# Shaping a minibinder for a reactive intermediate/imine deaminase

Our target is a reactive intermediate/imine deaminase from Actinomycetota.

Here is its sequence: MTDIRPVSTRNAPTVGFSTGTAAPLSQAIVHGDTIYCSGTGPLDPQTRTIVSDDFAEQVRQTLTNLVAVVEAAGGSRETILKCTCFVRDVANFPVFNAVYREFFQGNPHFPARTTVIATPHRTGVQVEVECVAAVIRP

And here is the starting minibinder: GEIEKRIAELYKEAVEVREKLDALDIIDEFGSDIMQIAKKYPKEKKAKKIRKILLGIFKATGAIGKKLVKRNDEIRDEISELKKLL

Structure prediction before any mutation:
Amino acid sequence: MTDIRPVSTRNAPTVGFSTGTAAPLSQAIVHGDTIYCSGTGPLDPQTRTIVSDDFAEQVRQTLTNLVAVVEAAGGSRETILKCTCFVRDVANFPVFNAVYREFFQGNPHFPARTTVIATPHRTGVQVEVECVAAVIRP
Amino acid sequence: GEIEKRIAELYKEAVEVREKLDALDIIDEFGSDIMQIAKKYPKEKKAKKIRKILLGIFKATGAIGKKLVKRNDEIRDEISELKKLL
Repeated sequence: MTDIRPVSTRNAPTVGFSTGTAAPLSQAIVHGDTIYCSGTGPLDPQTRTIVSDDFAEQVRQTLTNLVAVVEAAGGSRETILKCTCFVRDVANFPVFNAVYREFFQGNPHFPARTTVIATPHRTGVQVEVECVAAVIRP
Repeated sequence: GEIEKRIAELYKEAVEVREKLDALDIIDEFGSDIMQIAKKYPKEKKAKKIRKILLGIFKATGAIGKKLVKRNDEIRDEISELKKLL
């Protein structure tokens, strides 16, 4: 049987909340060649606070944090297969697209994508992204 | 057998490492909330002191967490090698 491997890295913020118990989730799970990432938000990994009130900066930090988890799992930005994106305010969708395009434009192909309007739980968070990625084959 | 016994011991240690990582996550999550509050008062002397203390805590939890992640990876690798002997 193929093992299920949880991924933990200090290169990305935790995704839990201050509840007094550990959040019941892993940053990612690897099974076979596939990486399943938890939704990640715009926390600055050094200060552990929301990086900025600016939506574009939140998108950049969110995608950077997501890739840090993917890399710890054995993938890369280029091996992300699908992103599921949660954007709080539909008015920000054009900015989301612009930053997202800039972030992935070096890839051979854009990942598959679903985008929905949703309110992330943490106050001040305007965007959350989860993904499925592939492990890099040597 | 002896191989299965060693694998069981390694799984037990993995649980202990996970519990320690969970504890660090809890510390970081409360620290994050406190940091967010302290950032609202950038010029207050007490808030500056709190932010400095929290950055120190995050450095400590980061260093401890790095060692625990390394140990967790070692445990996973040893289990994988031992399973090849079964």

Every structure and binding outcome we discuss is a computed prediction, not a measurement.

## 1. S32W/G65S

We take the starting design as the current lead and begin with S32W/G65S. The binder's S32, on helix 1, rests against the target's R48 and hydrogen-bonds to its backbone, while G65, on helix 2, just grazes target R10.

The pair is predicted to impair binding. No reliable bound arrangement emerges, so we have no new contacts to read. Tryptophan may be too bulky here, but we cannot separate the two edits.

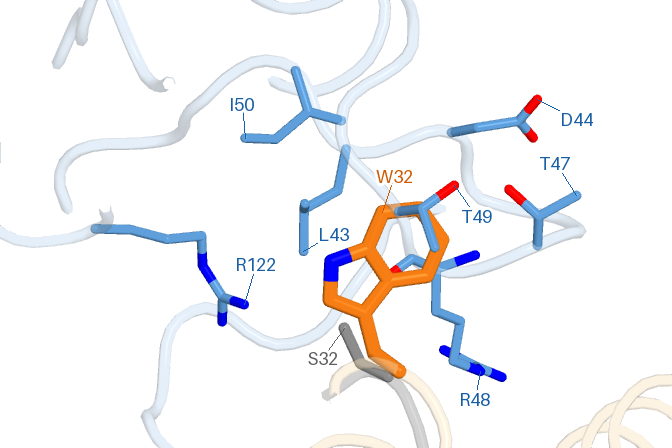
S32W is overlaid on the earlier design's pose, with the old side chain gray, the new one orange, and target residues including R48, T49 and R122 blue. Only one of the repeated predictions is pictured each time, with dashes for its possible hydrogen bonds; some don't hold up in repeat predictions, and the text doesn't count them.

## 2. D33T/F58M

Now consider D33T/F58M. On binder helix 1, D33 hydrogen-bonds to target S18 and forms a salt bridge with target R122. On helix 2, F58 lies against the target's T47 and R48.

The calculation disfavors this candidate and cannot place it with confidence. Losing the charge, the aromatic ring or both could be responsible.

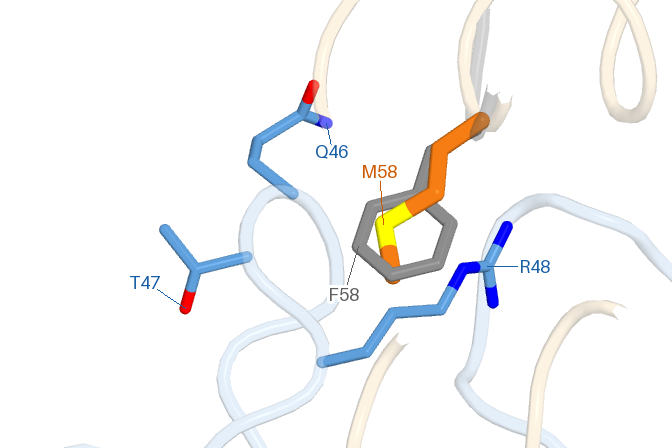
F58M is superimposed on the earlier pose beside target Q46, T47 and R48.

## 3. D33E

What if binder D33, the partner of target S18 and R122, keeps its charge and grows by one carbon?

With D33E, predicted binding is about unchanged, and the current lead stays. The glutamate only brushes S18, the salt bridge disappears, and binder E29 loses contact with target G16 and F17. Those interactions apparently contribute little.

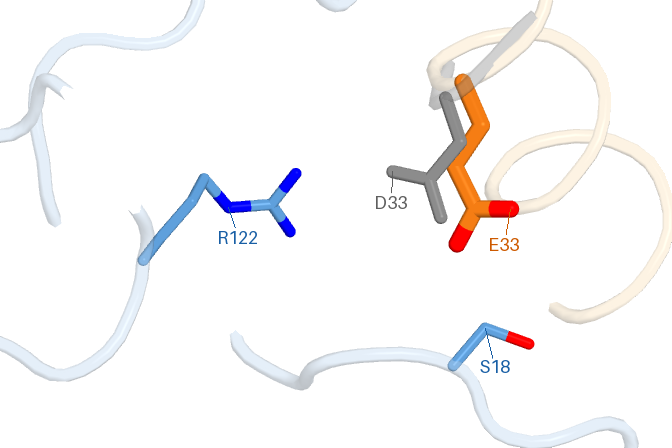
D33E appears with target S18 and R122.

## 4. F30T

F30T puts a small polar side chain on binder helix 1, where a ring sits against the target's S18 and G20.

The calculation is essentially indifferent, so we keep F30. Threonine retains just a faint contact with S18, which suggests that this ring is not a major anchor.

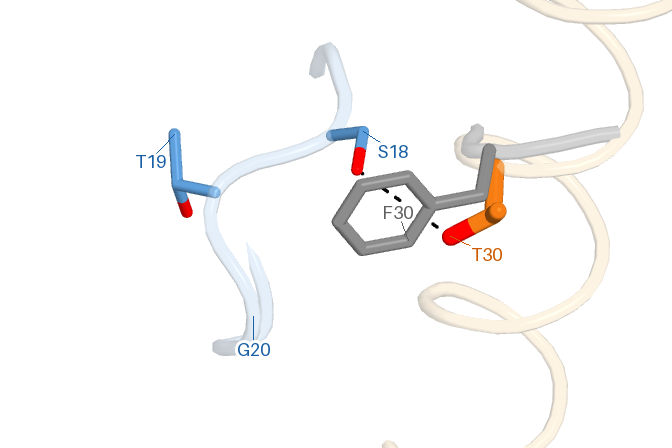
F30T is shown beside target S18, T19 and G20.

## 5. I26L/D28Q

Staying on binder helix 1, we come to I26L/D28Q. I26 covers the target loop at G20, T21 and A22, and D28 forms salt bridges with two target arginines, R10 and R48.

The result is a predicted loss, with no dependable model of the complex. Neutralizing an acid between two positive charges is a plausible cause, although leucine's different branching may also matter.

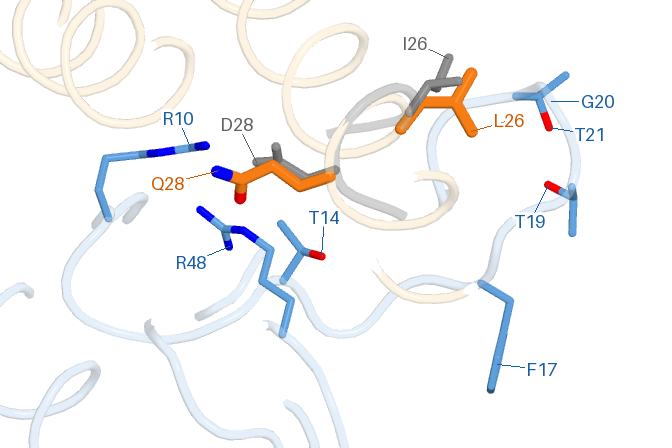
I26L/D28Q is laid over the earlier pose, with target R10, G20, T21 and R48.

## 6. R76Y

Over on helix 2, binder R76 leans against target R5, bringing two positive charges close together. R76Y substitutes a neutral aromatic residue.

This edit is predicted to improve binding greatly, and the candidate becomes the current lead. Y76 lies against both R5 and P6 on a target strand. It probably relieves the repulsion while offering a flat surface that suits arginine and proline alike.

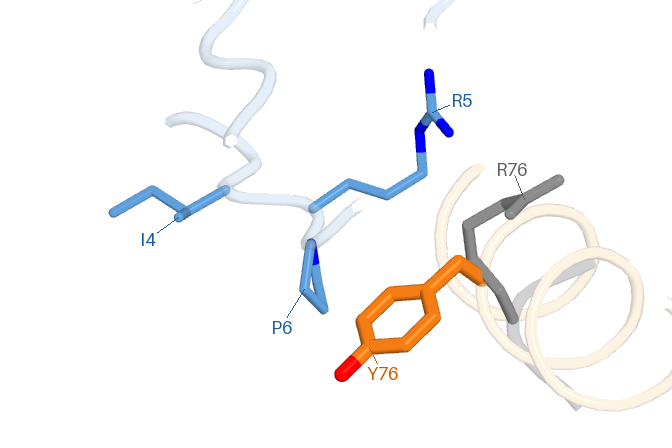
R76Y faces target I4, R5 and P6.

## 7. D28S/S32R

With Y76 carried forward, we try D28S/S32R. Binder D28 pairs with target R10 and R48, and binder S32 holds the backbone of that same R48.

Here we see a large predicted loss, and the binder's placement becomes uncertain. Removing an acid and adding a long, positive side chain both seem ill suited to an arginine-rich patch, though neither is tested alone here.

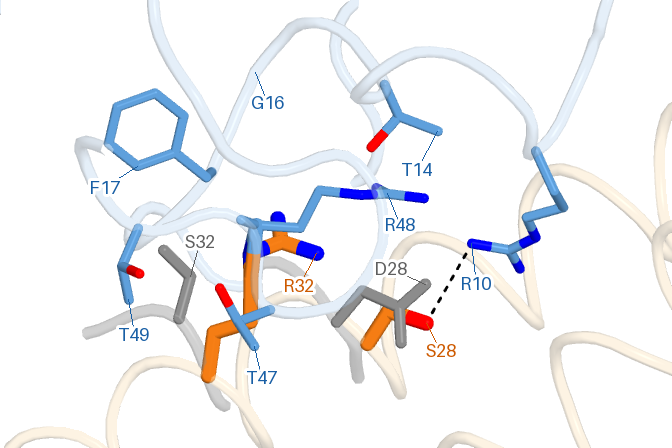
D28S/S32R is drawn with target residues including R10, T14 and R48.

## 8. D28M

D28M changes only the binder's acid between target R10 and R48, replacing it with a flexible hydrophobic side chain.

The calculation strongly disfavors it and again yields no trustworthy arrangement. This time we can assign the effect to position 28. The likely reason is that methionine cannot balance either arginine's charge.

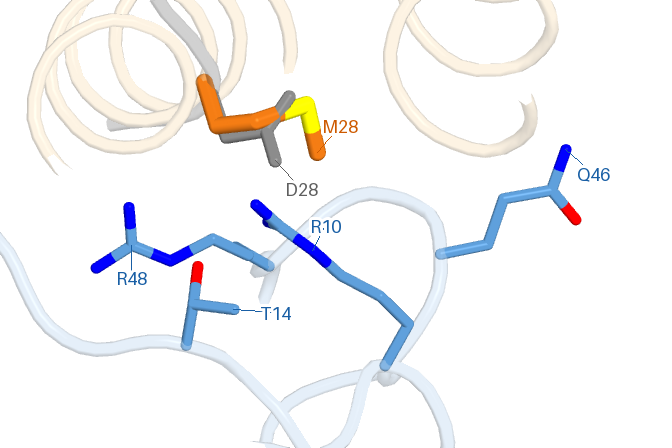
D28M sits among target R10, T14, Q46 and R48.

## 9. G62D/K66N

Binder helix 2 passes the same patch, where G62 and K66 each make only glancing contact with target R10. G62D/K66N adds an acid and removes a positive charge.

The predicted gain is large, and both edits join the current lead. D62 forms salt bridges with target R10 and R48, and N66 settles against R10. Hydrogen bonds also appear from binder T61 and the F58 backbone to target R48, and from binder N72 to the backbone of target P6. Better charge complementarity is a reasonable explanation, with the credit going to the pair.

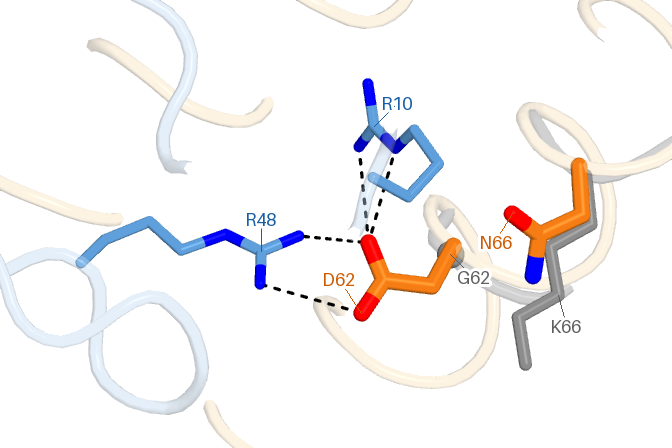
G62D/K66N is shown with target R10 and R48.

## 10. F58V

Next comes F58V. The binder's F58 contacts target T47 and R48, and its backbone now hydrogen-bonds to R48.

Valine is predicted to impair binding severely. It still meets R48, but the T47 contact and the backbone bond are gone. Binder T61 switches its hydrogen bond from R48 to target R10, binder K39 loses its packing against target T49, and binder S80 gains a bond to target D3. The ring probably supports the network around R48 in a way a short side chain cannot.

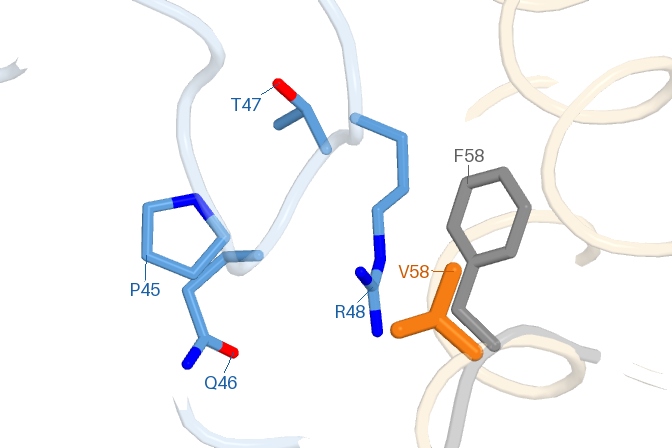
F58V appears alongside target P45, Q46, T47 and R48.

## 11. E29G

Back on helix 1, binder E29 rests on the target's G16 and F17. E29G removes its side chain altogether.

This candidate is favored by the calculation and becomes the current lead. G29 only skims target V15 and G16. Binder D25 gains a hydrogen bond to target T14, while binder Q36 loses contact with target T49. Glycine usually costs a helix some stability, but here the extra room may let the target loop sit more comfortably.

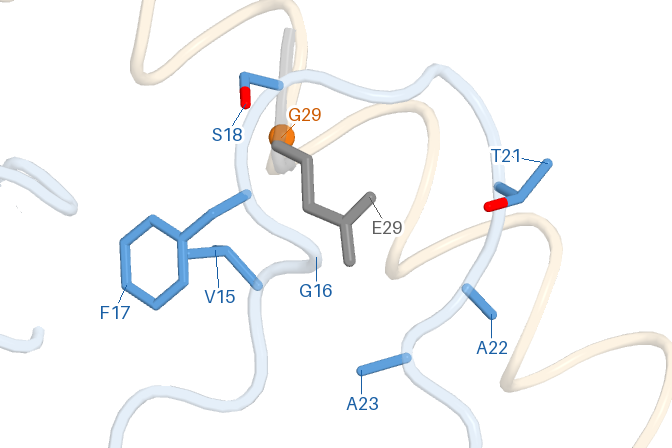
E29G is pictured with target residues including V15, G16 and F17.

## 12. S32N/L55E

S32N/L55E edits both binder helices. S32 is bonded to the backbone of target R48, and L55 nestles against target T47.

Predicted binding falls sharply. N32 keeps the serine's contacts and adds a hydrogen bond to target R122, but E55 finds no lasting partner, and binder F58 loses its backbone bond to R48. The cost may come from the missing leucine, from crowding at position 32, or from both.

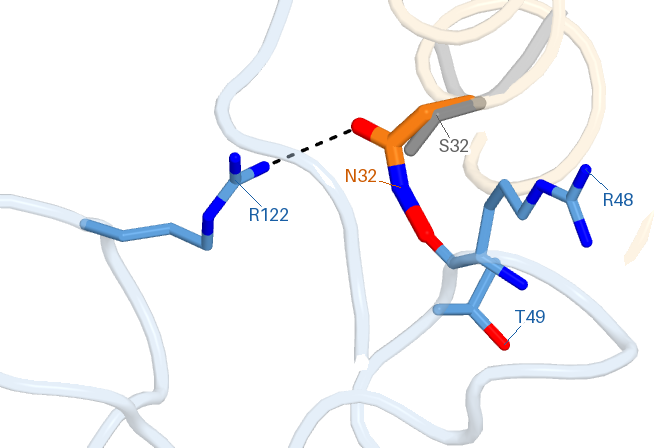
S32N is seen with target R48, T49 and R122.

## 13. K83R

Near the end of helix 2, binder K83 touches target D3 and forms a salt bridge with it. K83R exchanges one base for another.

The prediction hardly moves, and we retain lysine. Arginine makes the same contacts, so either positive residue seems adequate. Elsewhere, binder S32 and S80 gain hydrogen bonds to target R122 and D3 respectively, while binder D25 loses its bond to target T14.

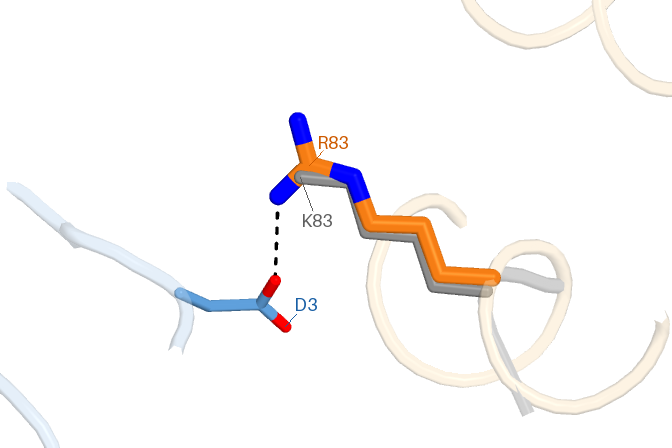
K83R is drawn next to target D3.

## 14. D62E

D62E lengthens the acid on binder helix 2 that bridges target R10 and R48.

The edit is predicted to impair binding. Glutamate scarcely engages either arginine, and binder T61 loses its hydrogen bond to R48. Since the charge is identical, we can infer that the carboxylate's exact placement matters.

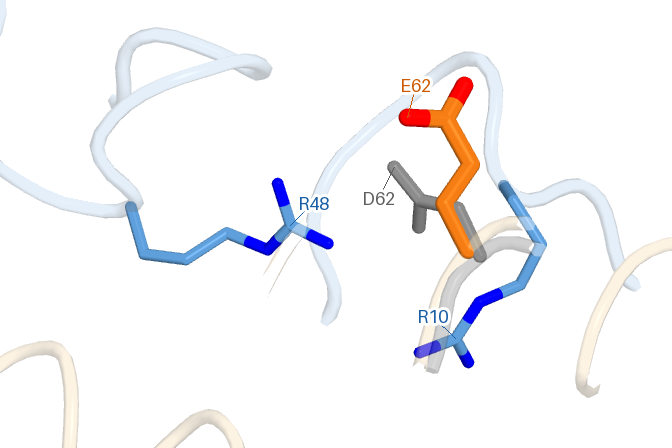
D62E appears with target R10 and R48.

## 15. S32E

Suppose we place an acid at binder position 32, where serine touches target R48 and bonds to its backbone.

S32E brings a large predicted loss. Glutamate stays against R48 and gains a salt bridge with target R122, but gives up the backbone bond. Binder D25, D28 and M35 also lose packing against target T14, R48 and T47 respectively. The longer side chain seems to disturb more than the new salt bridge repays.

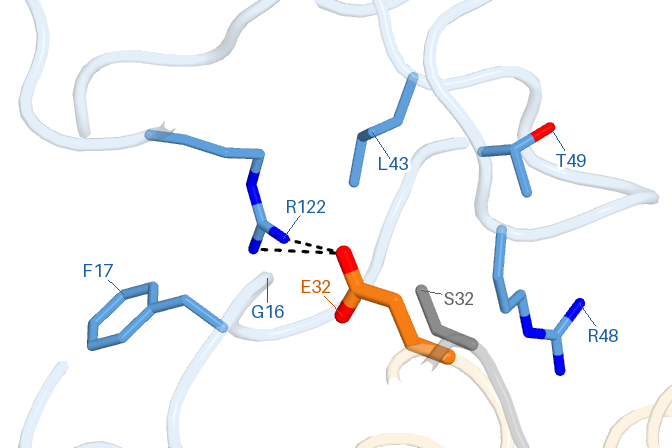
S32E is shown among target residues including R48, T49 and R122.

## 16. S32M

S32M replaces that same binder serine, the partner of target R48, with a long, uncharged side chain.

The calculation disfavors it. Methionine touches R48 without the hydrogen bond, and binder I26, D28 and M35 lose packing against target A22, R48 and T47 respectively. New hydrogen bonds from binder D28 to target T14 and from binder D33 to target S18 apparently do not compensate.

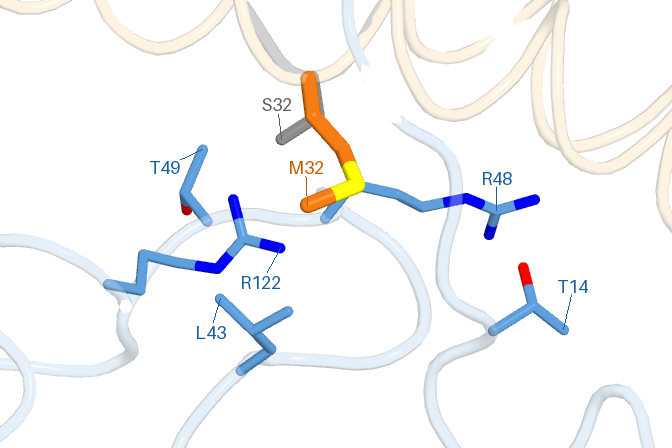
S32M is pictured with target T14, L43, R48, T49 and R122.

## 17. D33E

We revisit D33E in the current lead, where binder D33 only lightly touches target S18.

There is no appreciable predicted gain or loss, so aspartate stays. Glutamate sits more fully against S18, and binder Q36 regains contact with target T49. As before, the length of this acid seems unimportant.

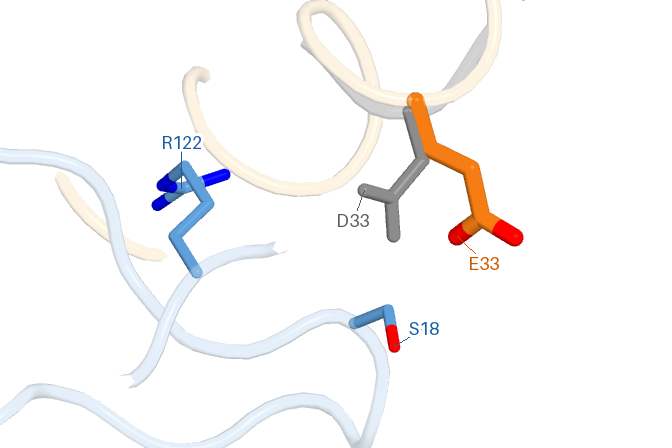
D33E is viewed beside target S18 and R122.

## 18. D28N/D73Q

D28N/D73Q turns two binder acids into amides. D28 bridges target R10 and R48, whereas D73, on helix 2, hardly reaches target R5.

Together they give a predicted loss. N28 hydrogen-bonds to both arginines and Q73 remains marginal, but binder T61 and the F58 backbone lose their bonds to R48. Neutral hydrogen bonds probably cannot replace the salt bridges, which fits the other position 28 candidates, although D73Q may contribute.

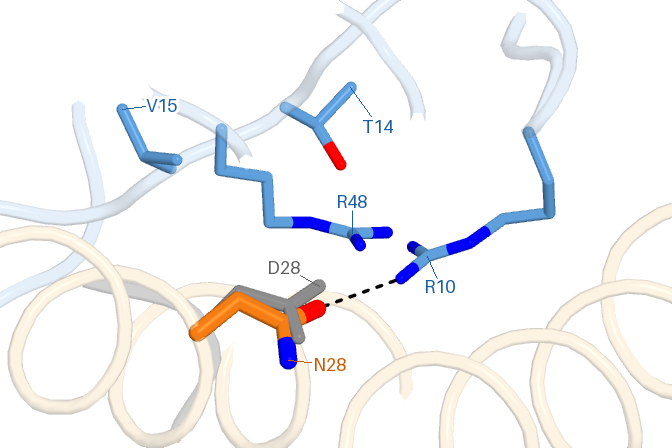
D28N is drawn with target R10, T14, V15 and R48.

## 19. S32F

S32F puts an aromatic ring where the binder's serine bonds to the backbone of target R48.

This candidate is heavily disfavored by the calculation. The ring reaches target L43, R48 and R122, but the serine's hydrogen bond is lost, along with those from binder K39 to target T49 and from the binder's F58 backbone to R48. Every replacement tried here is larger than serine, so limited room is a consistent explanation.

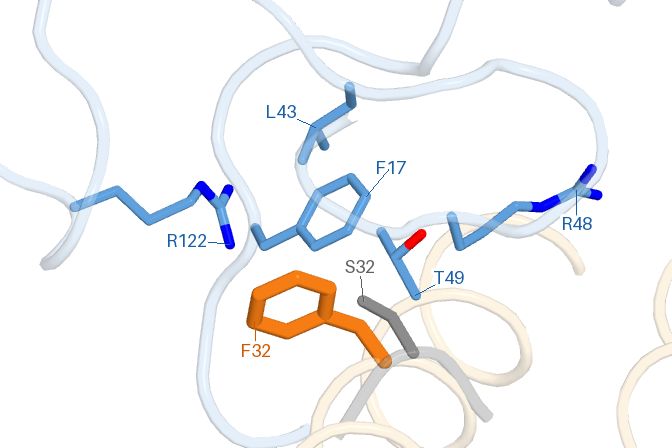
S32F is shown with target F17, L43, R48, T49 and R122.

## What this target wants from a binder

The best design overall is candidate 11, which carries E29G/G62D/K66N/R76Y and is predicted to bind far better than the start, with a confidently modelled interface.

Here is its sequence: GEIEKRIAELYKEAVEVREKLDALDIIDGFGSDIMQIAKKYPKEKKAKKIRKILLGIFKATDAIGNKLVKRNDEIYDEISELKKLL

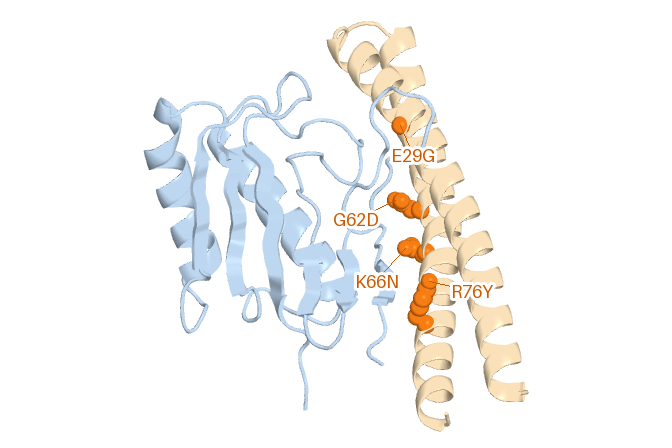
The whole final complex has the target in pale blue, the binder in pale orange, and side chains that differ from the start as orange spheres.

The predictions favor a binder organized around the target's R10 and R48. That means aspartates at binder positions 28 and 62, the latter introduced together with a neutral N66. It also means a small serine at 32 to hydrogen-bond to the R48 backbone, and phenylalanine at 58 against target T47 and R48. A hydrophobic L55 on the binder may help, though it is never edited alone.

Beyond that center, the calculation prefers tyrosine at binder position 76, against target R5 and P6, and glycine over glutamate at 29, beside the target's G16 loop. Binder positions 30, 33 and 83 tolerate the single edits tried.

The predictions argue against neutralizing the binder's D28, lengthening D62, shrinking F58, enlarging S32, or setting an arginine opposite target R5. In these models, an extra contact is a poor trade when it disturbs the network around target R48.